# A minibinder against the proline-rich loop of an HxlR regulator

Proline is the signature residue of this site, recurring along a loop that joins two strands of the target, an HxlR family transcriptional regulator from Streptomyces. The structures and binding effects described here, however plausible, were all computed and not measured.

Target sequence: MHLSKTNPYSAACPGRPLIDLIGAKWTILVVGCLTRGPQRFGELAAELEGVTPKALTQTLRQLERNGLVLRTVHPVIPPHVEYELTPLGRTLLGPVEALLGWTDANIELCSAAQRAYDADV

Starting binder, 68 residues: SSAILDLFNEAADALEDTVESNVKDKKIREEIKKSLKELKKLGKSMSKAEKQKYIKEMKDTKEALLDD

Modelled complex:
């Protein structure tokens, strides 16, 4: 069987930074919020409870840098910035929705395991 | 001037500085600067609630434009 062109278990793998981005705390949630189309920065910040403006900016910049998000500056009154998924970024929606679905389907089992673990200590 | 109008004008000025430093497209930079100049003229006639809303939007836009 032919393996992929990269070895993701190697620290030197060229794909490793993309894996790091996809695995970062806010990336999955930001991509999910953009499902419906363009969102303003403040709309994302309000929807993502607990995100700091810095963390949101850093996540959006990394997504933009990797061609997954388009940032558009609107010179209106007041001026604002919108973010939307690029066609490449939209290819992440399936994987993201699968992961979010997994969490929804398994939260009760994970919570029970957590309670058992915490009670044993 | 009122304290809220001072904050409104400060937010517009901060956003203008950020736009000058971080927006590469000259046409878009000049359009935003024109919009902010007009917004500052309107600020004197805005209610406190309207000023607060625009201060938030300008601060959000400033954060979105920073390269750090």
């Amino acid at each position: 069987m032919h393996l992929s062109k990269t070895n993701p278990y190697s620290a030197a793998c060229p794909g490793r930074p993309l894996i790091d981005l996809i695995g970062a705390k806010w990336t999955i949630l930001v991509v999910g919020c953009l499902t419906r189309g363009p969102q303003r920065f403040g709309e994302l910040a309000a929807e993502l409870e607990g995100v700091t403006p810095k963390a949101l900016t850093q996540t959006l910049r990394q997504l933009e840098r990797n061609g997954l998000v388009l940032r558009t500056v609107h010179p209106v009154i007041p001026p604002h910035v919108e973010y939307e998924l690029t066609p490449l970024g939209r290819t992440l929606l399936g994987p993201v929705e699968a992961l979010l679905g997994w969490t929804d389907a398994n939260i009760e089992l994970c919570s029970a395991a957590q309670r058992a673990y915490d009670a044993d200590v | 001037s009122s304290a809220i109008l001072d904050l409104f004008n400060e937010a517009a000025d901060a956003l203008e500085d950020t736009v000058e430093s971080n927006v590469k497209d000259k046409k878009i930079r000049e359009e935003i600067k024109k919009s902010l100049k007009e917004l500052k003229k309107l600020g004197k006639s805005m209610s406190k609630a309207e000023k607060q809303k625009y201060i938030k939007e300008m601060k959000d836009t400033k954060e979105a434009l920073l390269d750090d």

In the starting model, binder helix 2 lay along the target's Val73 and the loop from Pro75 to Pro79. Helix 3 met the loop's far side and reached target Phe41, Val81 and Tyr83, while the binder's tail met target Arg61. Each mutant was built on the current lead, the best design up to that point.

## Helix 2 and the proline loop

The I32L mutant was predicted to engage the target more strongly than the starting binder. In helix 2, Ile32 had rested on target Pro75 and Pro79, and leucine kept both while also reaching Val73. Leucine branches farther from the backbone than isoleucine, a shape that probably fitted this nonpolar surface better. The mutant became the current lead.

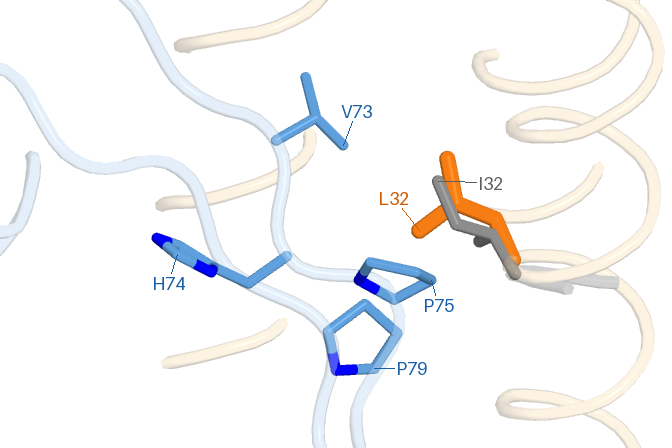
I32L, with the old side chain in gray, the new one in orange, and target Val73, His74, Pro75 and Pro79 in blue. These views use one predicted model apiece and draw its polar contacts as dashes; the text counts only contacts that most of the models share.

When L32I/L39N was introduced, predicted binding declined. The restored Ile32 touched the same target residues as leucine, Val73 included, so that contact alone could not explain leucine's earlier advantage. Farther along helix 2, polar Asn39 kept target Ile77 but lost Pro78. Either mutation could have contributed.

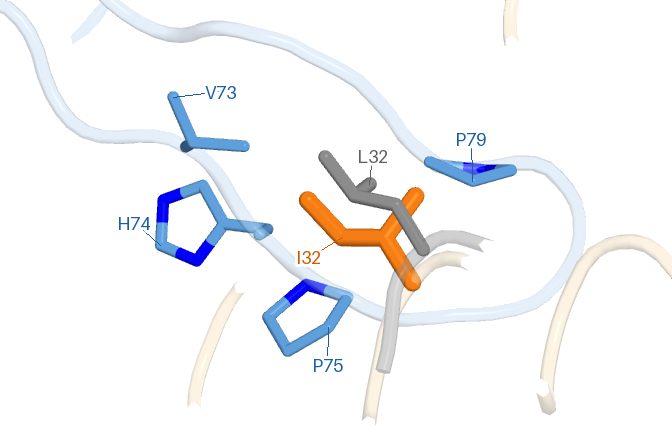
L32I beside target Val73, His74, Pro75 and Pro79.

## Across the loop, strands and helices of the site

With S35F/A64I, predicted binding fell sharply, and the binder could not be placed reliably. In the current lead, Ser35 of helix 2 had hydrogen-bonded to the backbone of target Pro75, and Ala64 of helix 3 had nestled against target Phe41, Val81 and Tyr83. Larger side chains may have crowded either spot.

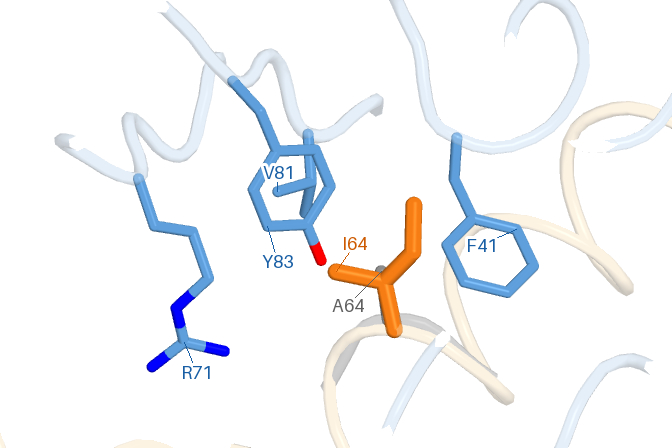
A64I laid onto the earlier design's pose, with target Phe41, Arg71, Val81 and Tyr83.

In the L39F/D67Q mutant, the modelled association was far weaker than in the current lead. Binder Leu39 had covered target Ile77 and Pro78, and Asp67 in the tail had grazed target Arg61. With no dependable structure, the effect of the bulkier ring could not be separated from that of the lost charge.

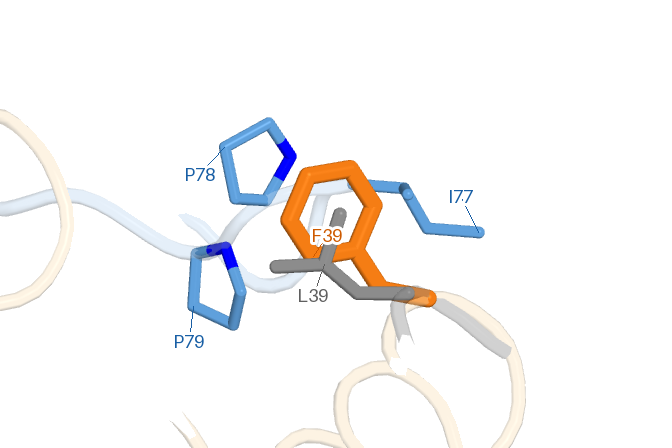
L39F beside target Ile77, Pro78 and Pro79.

L32Y was predicted to engage the target far less strongly, and it too yielded no trustworthy complex. This single mutation suggested that the space among target Val73, Pro75 and Pro79, which accepted leucine or isoleucine, could not accommodate a large ring with a polar tip.

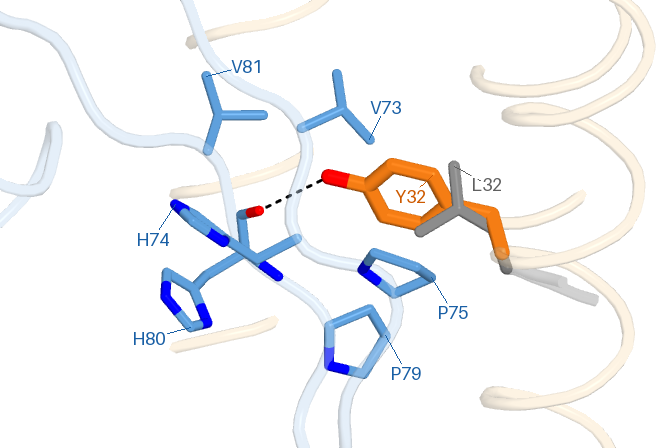
L32Y with target Val73, His74, Pro75, Pro79, His80 and Val81.

Introducing L32I/D68A lowered predicted binding. Isoleucine again kept leucine's partners, while the binder's last residue, which had lain against target Arg61 as aspartate, only brushed it as alanine. The result agreed with a preference for Leu32, although removing an acid near arginine may also have mattered.

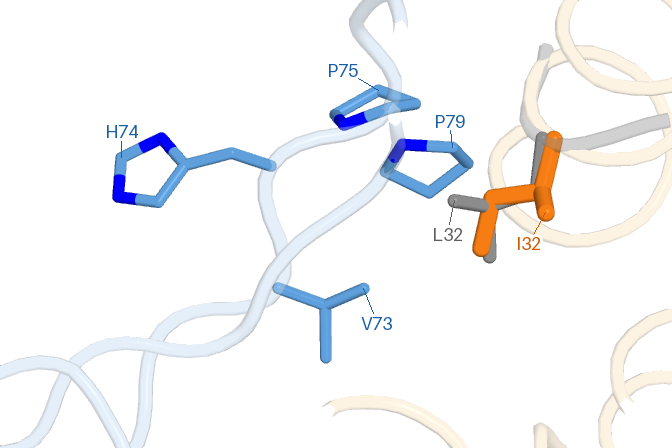
L32I near target Val73, His74, Pro75 and Pro79.

For S35A/E63Q/L66Q, predicted binding went up. Binder Ala35 gave up serine's hydrogen bond and lightly touched target Pro75, Val76, Ile77 and Pro79. In helix 3, Gln63 kept target Phe41 and Pro53 and hydrogen-bonded to Thr57, as glutamate had in the starting model but not in the current lead. In the tail, Gln66 preserved a backbone hydrogen bond to target Arg61, with which binder Asp67 now formed a salt bridge. No single mutation could be credited, and all were carried forward.

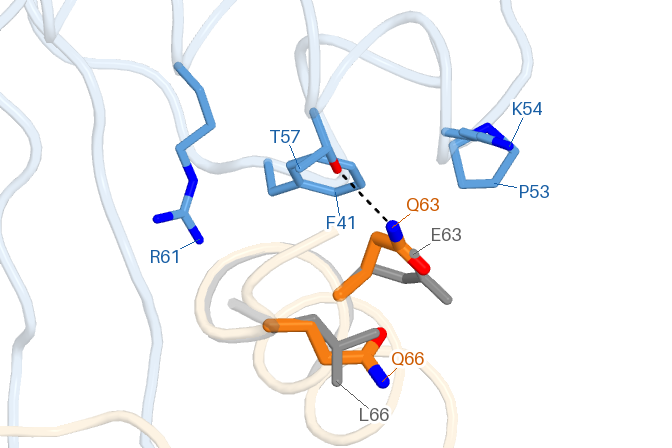
E63Q/L66Q with target Phe41, Pro53, Lys54, Thr57 and Arg61.

## Along the face of helix 2

In the I28L/E38K mutant, the computed association was stronger than in the current lead. Binder Leu28 added target Pro75 to isoleucine's contact with Val73, and binder Leu65 now reached Val73 too. Lys38 lay against target Ile77 as glutamate had. Fuller nonpolar packing was a plausible cause, though the charge reversal was not tested alone. This mutant became the current lead.

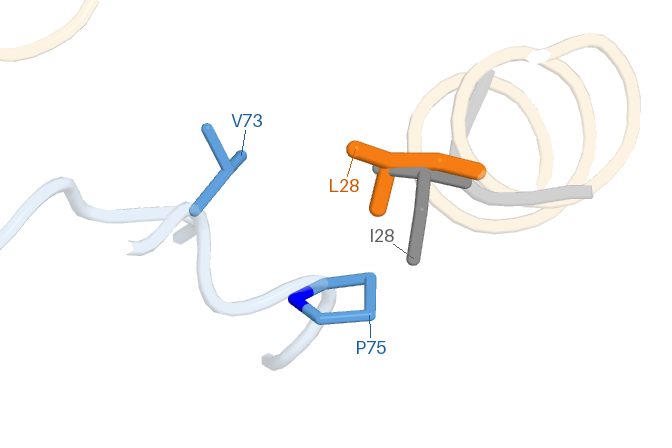
I28L beside target Val73 and Pro75.

The A35E mutant was predicted to engage the target less strongly. Glutamate pressed more firmly than alanine on target Pro75, Val76 and Ile77, but no longer touched Pro79. Those side chains offered no partner for a charge, so the cost of pulling a carboxylate from water probably outweighed the added contact.

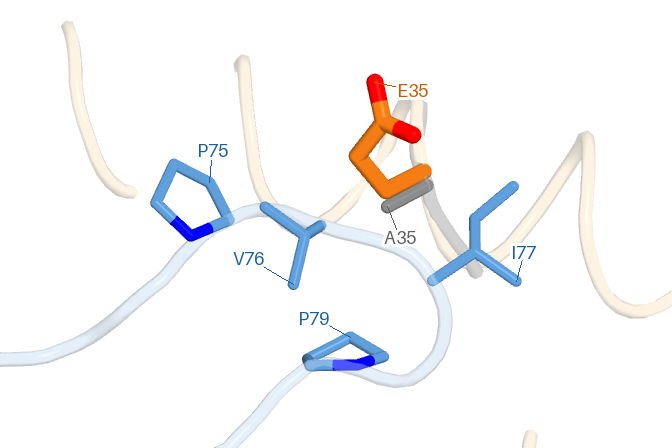
A35E against target Pro75, Val76, Ile77 and Pro79.

When L32A/A35G/Y54F was introduced, predicted binding dropped steeply. Binder Ala32 retained only target Pro79, and Gly35 merely grazed Ile77. In helix 3, Phe54 met target Pro78 as tyrosine had, but binder Glu57 lost Pro78 and its salt bridge to target Arg40. Thinner packing and glycine's tendency to loosen helices were likely, though unseparated, causes.

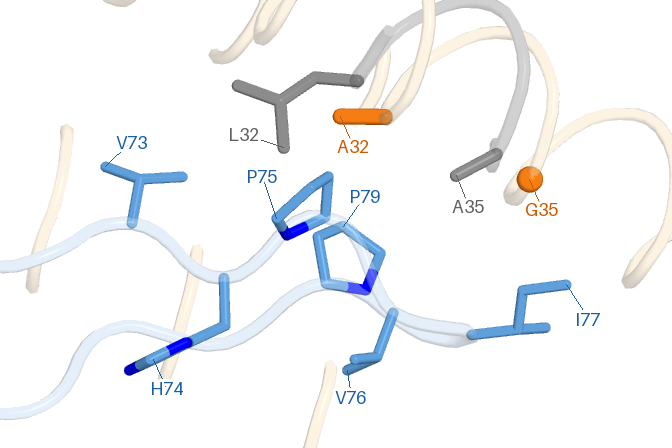
L32A/A35G with target Val73, His74 and the loop residues Pro75, Val76, Ile77 and Pro79.

## Helix 3, the tail and the outlying surface

With T61F/Q66W, predicted binding went far down. In helix 3, Phe61 spread onto target Val73 and Val81 but lacked threonine's hydrogen bond to the backbone of target Pro79. Binder Trp66 traded a backbone hydrogen bond to target Arg61 for packing on Thr57, Leu60, Arg61, Arg71 and Tyr83. Meanwhile, binder Leu65 lost target Val73 and Val81. The large rings apparently gained contact at the expense of better interactions.

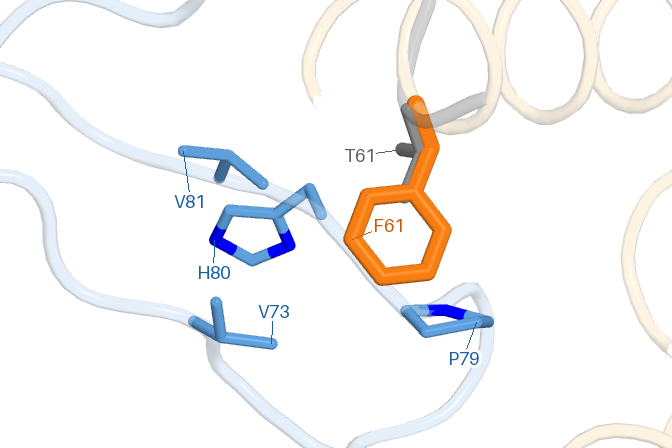
T61F among target Val73, Pro79, His80 and Val81.

In the K51L mutant, the modelled association was about as strong as in the current lead. Neither side chain at this helix 3 position touched the target consistently, which probably explained the indifference. The mutation was not kept.

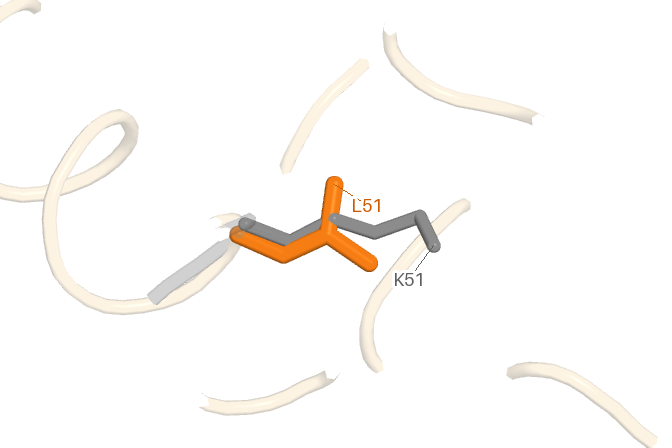
K51L, with no target residue close enough to be drawn.

T61M was predicted to engage the target less strongly. Methionine kept target Pro79 and His80 and added Val81, but the hydrogen bond to the Pro79 backbone vanished, and binder Leu65 lost target Val73. Together with the phenylalanine mutant, this suggested that threonine's small size and hydroxyl mattered more than extra nonpolar surface.

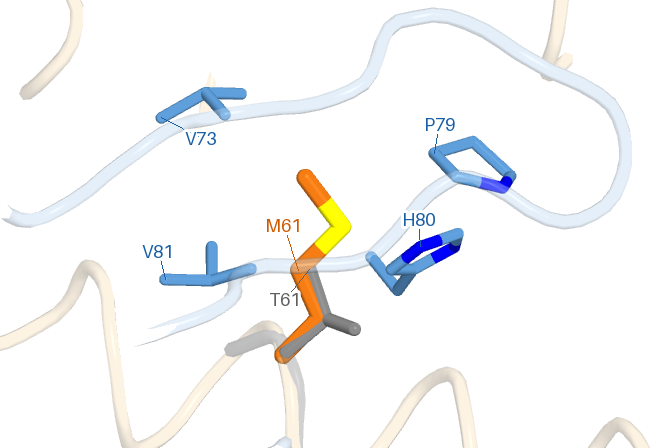
T61M among target Val73, Pro79, His80 and Val81.

## Helix 1 and the early turns of helix 2

When F8A was introduced, predicted binding held roughly steady. This helix 1 position had no lasting target contact before or after, and a new contact between binder Glu57 and target His80 brought no evident benefit. The current lead stood.

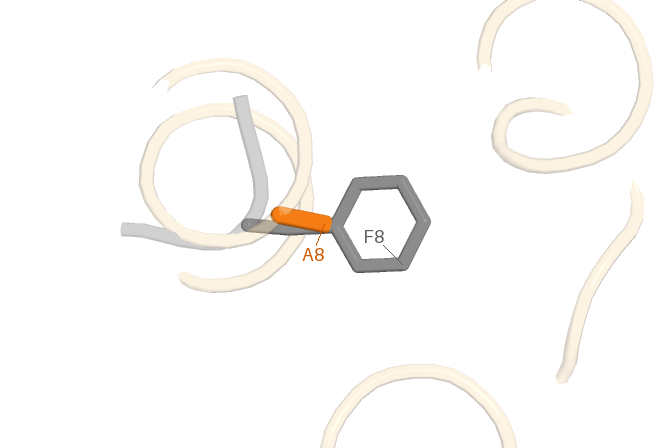
F8A, with no target residue near enough to show.

For L28Y/E31K/L36F, predicted binding fell a long way, and no reliable arrangement of the complex emerged. In helix 2, Leu28 had covered target Val73 and Pro75, Glu31 had rested on Pro75, and Leu36 on Pro79. The aromatic rings may have overfilled this face, but the charge reversal could also have contributed.

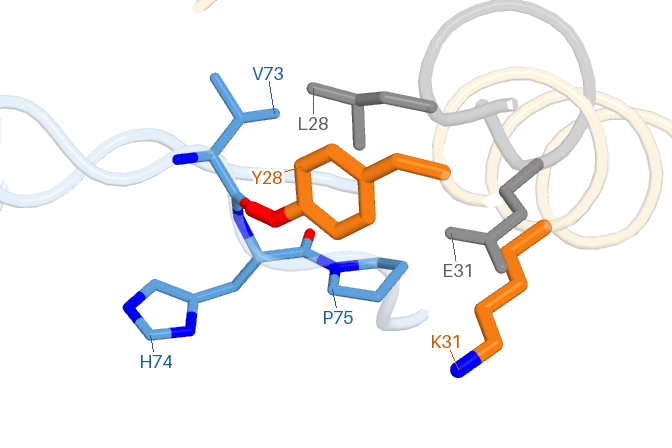
L28Y/E31K beside target Val73, His74 and Pro75.

In the F8A/E10K mutant, the computed association about matched that of the current lead. Both helix 1 positions stayed clear of the target, so even reversing a charge there seemed to matter little. Neither mutation was retained.

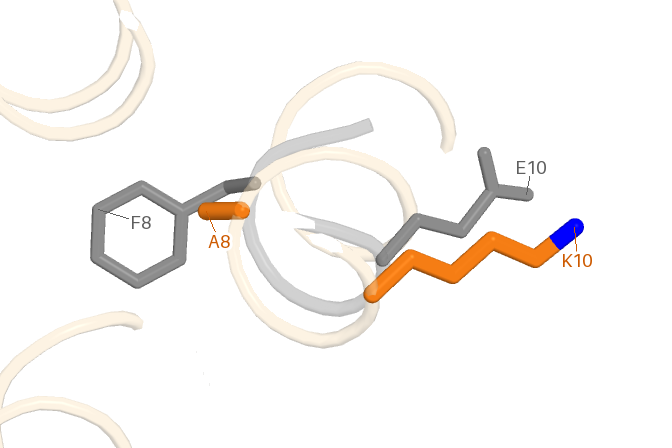
F8A/E10K, with no target residue within drawing range.

The L28M/E31D mutant was predicted to engage the target about as strongly as the current lead. Binder Met28 kept target Val73 and Pro75, and Asp31 kept Pro75. These conservative swaps appeared to preserve the fit without improving it, and were not adopted.

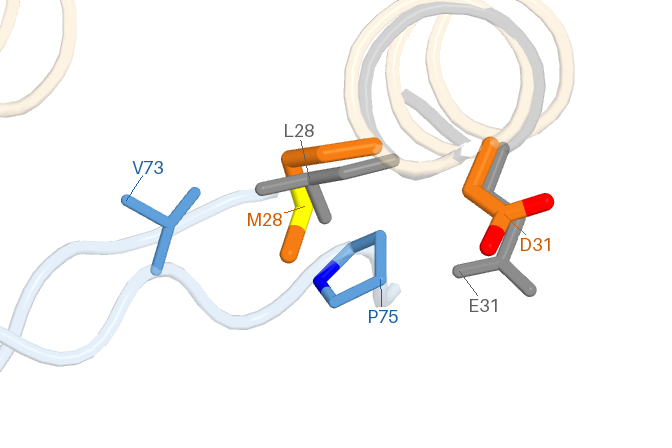
L28M/E31D beside target Val73 and Pro75.

## The whole interface

The best design carried I28L/I32L/S35A/E38K/E63Q/L66Q. It had a confidently modelled interface and was predicted to bind far better than the starting binder.

Final sequence: SSAILDLFNEAADALEDTVESNVKDKKLREELKKALKKLKKLGKSMSKAEKQKYIKEMKDTKQALQDD

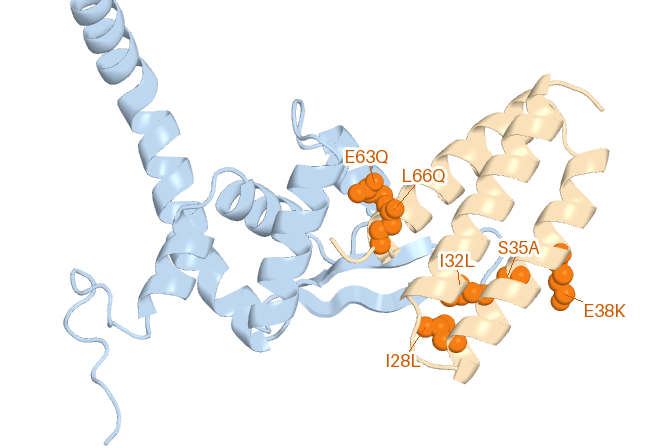
The final complex, with the target in pale blue, the binder in pale orange and the side chains that differ from the start as orange spheres.

The predictions favored a close-fitting, mostly aliphatic helix 2 against the target's Val73 and proline loop. On the binder, that meant leucine at 32, leucine or methionine at 28, small alanine at 35, and leucines retained at 36 and 39. Helix 3 did best with Thr61 hydrogen-bonding to the backbone of target Pro79, and with Ala64 and Leu65 against the target's strands. The best model also paired binder Glu57 with target Arg40, binder Gln63 with target Thr57, and the backbone of binder Gln66 with target Arg61.

The predictions disfavored tyrosine at binder position 32, glutamate at 35 and larger nonpolar side chains at 61. Combinations that added aromatic bulk to the interface or pared down helix 2 also fared badly, while mutations away from the target made little predicted difference.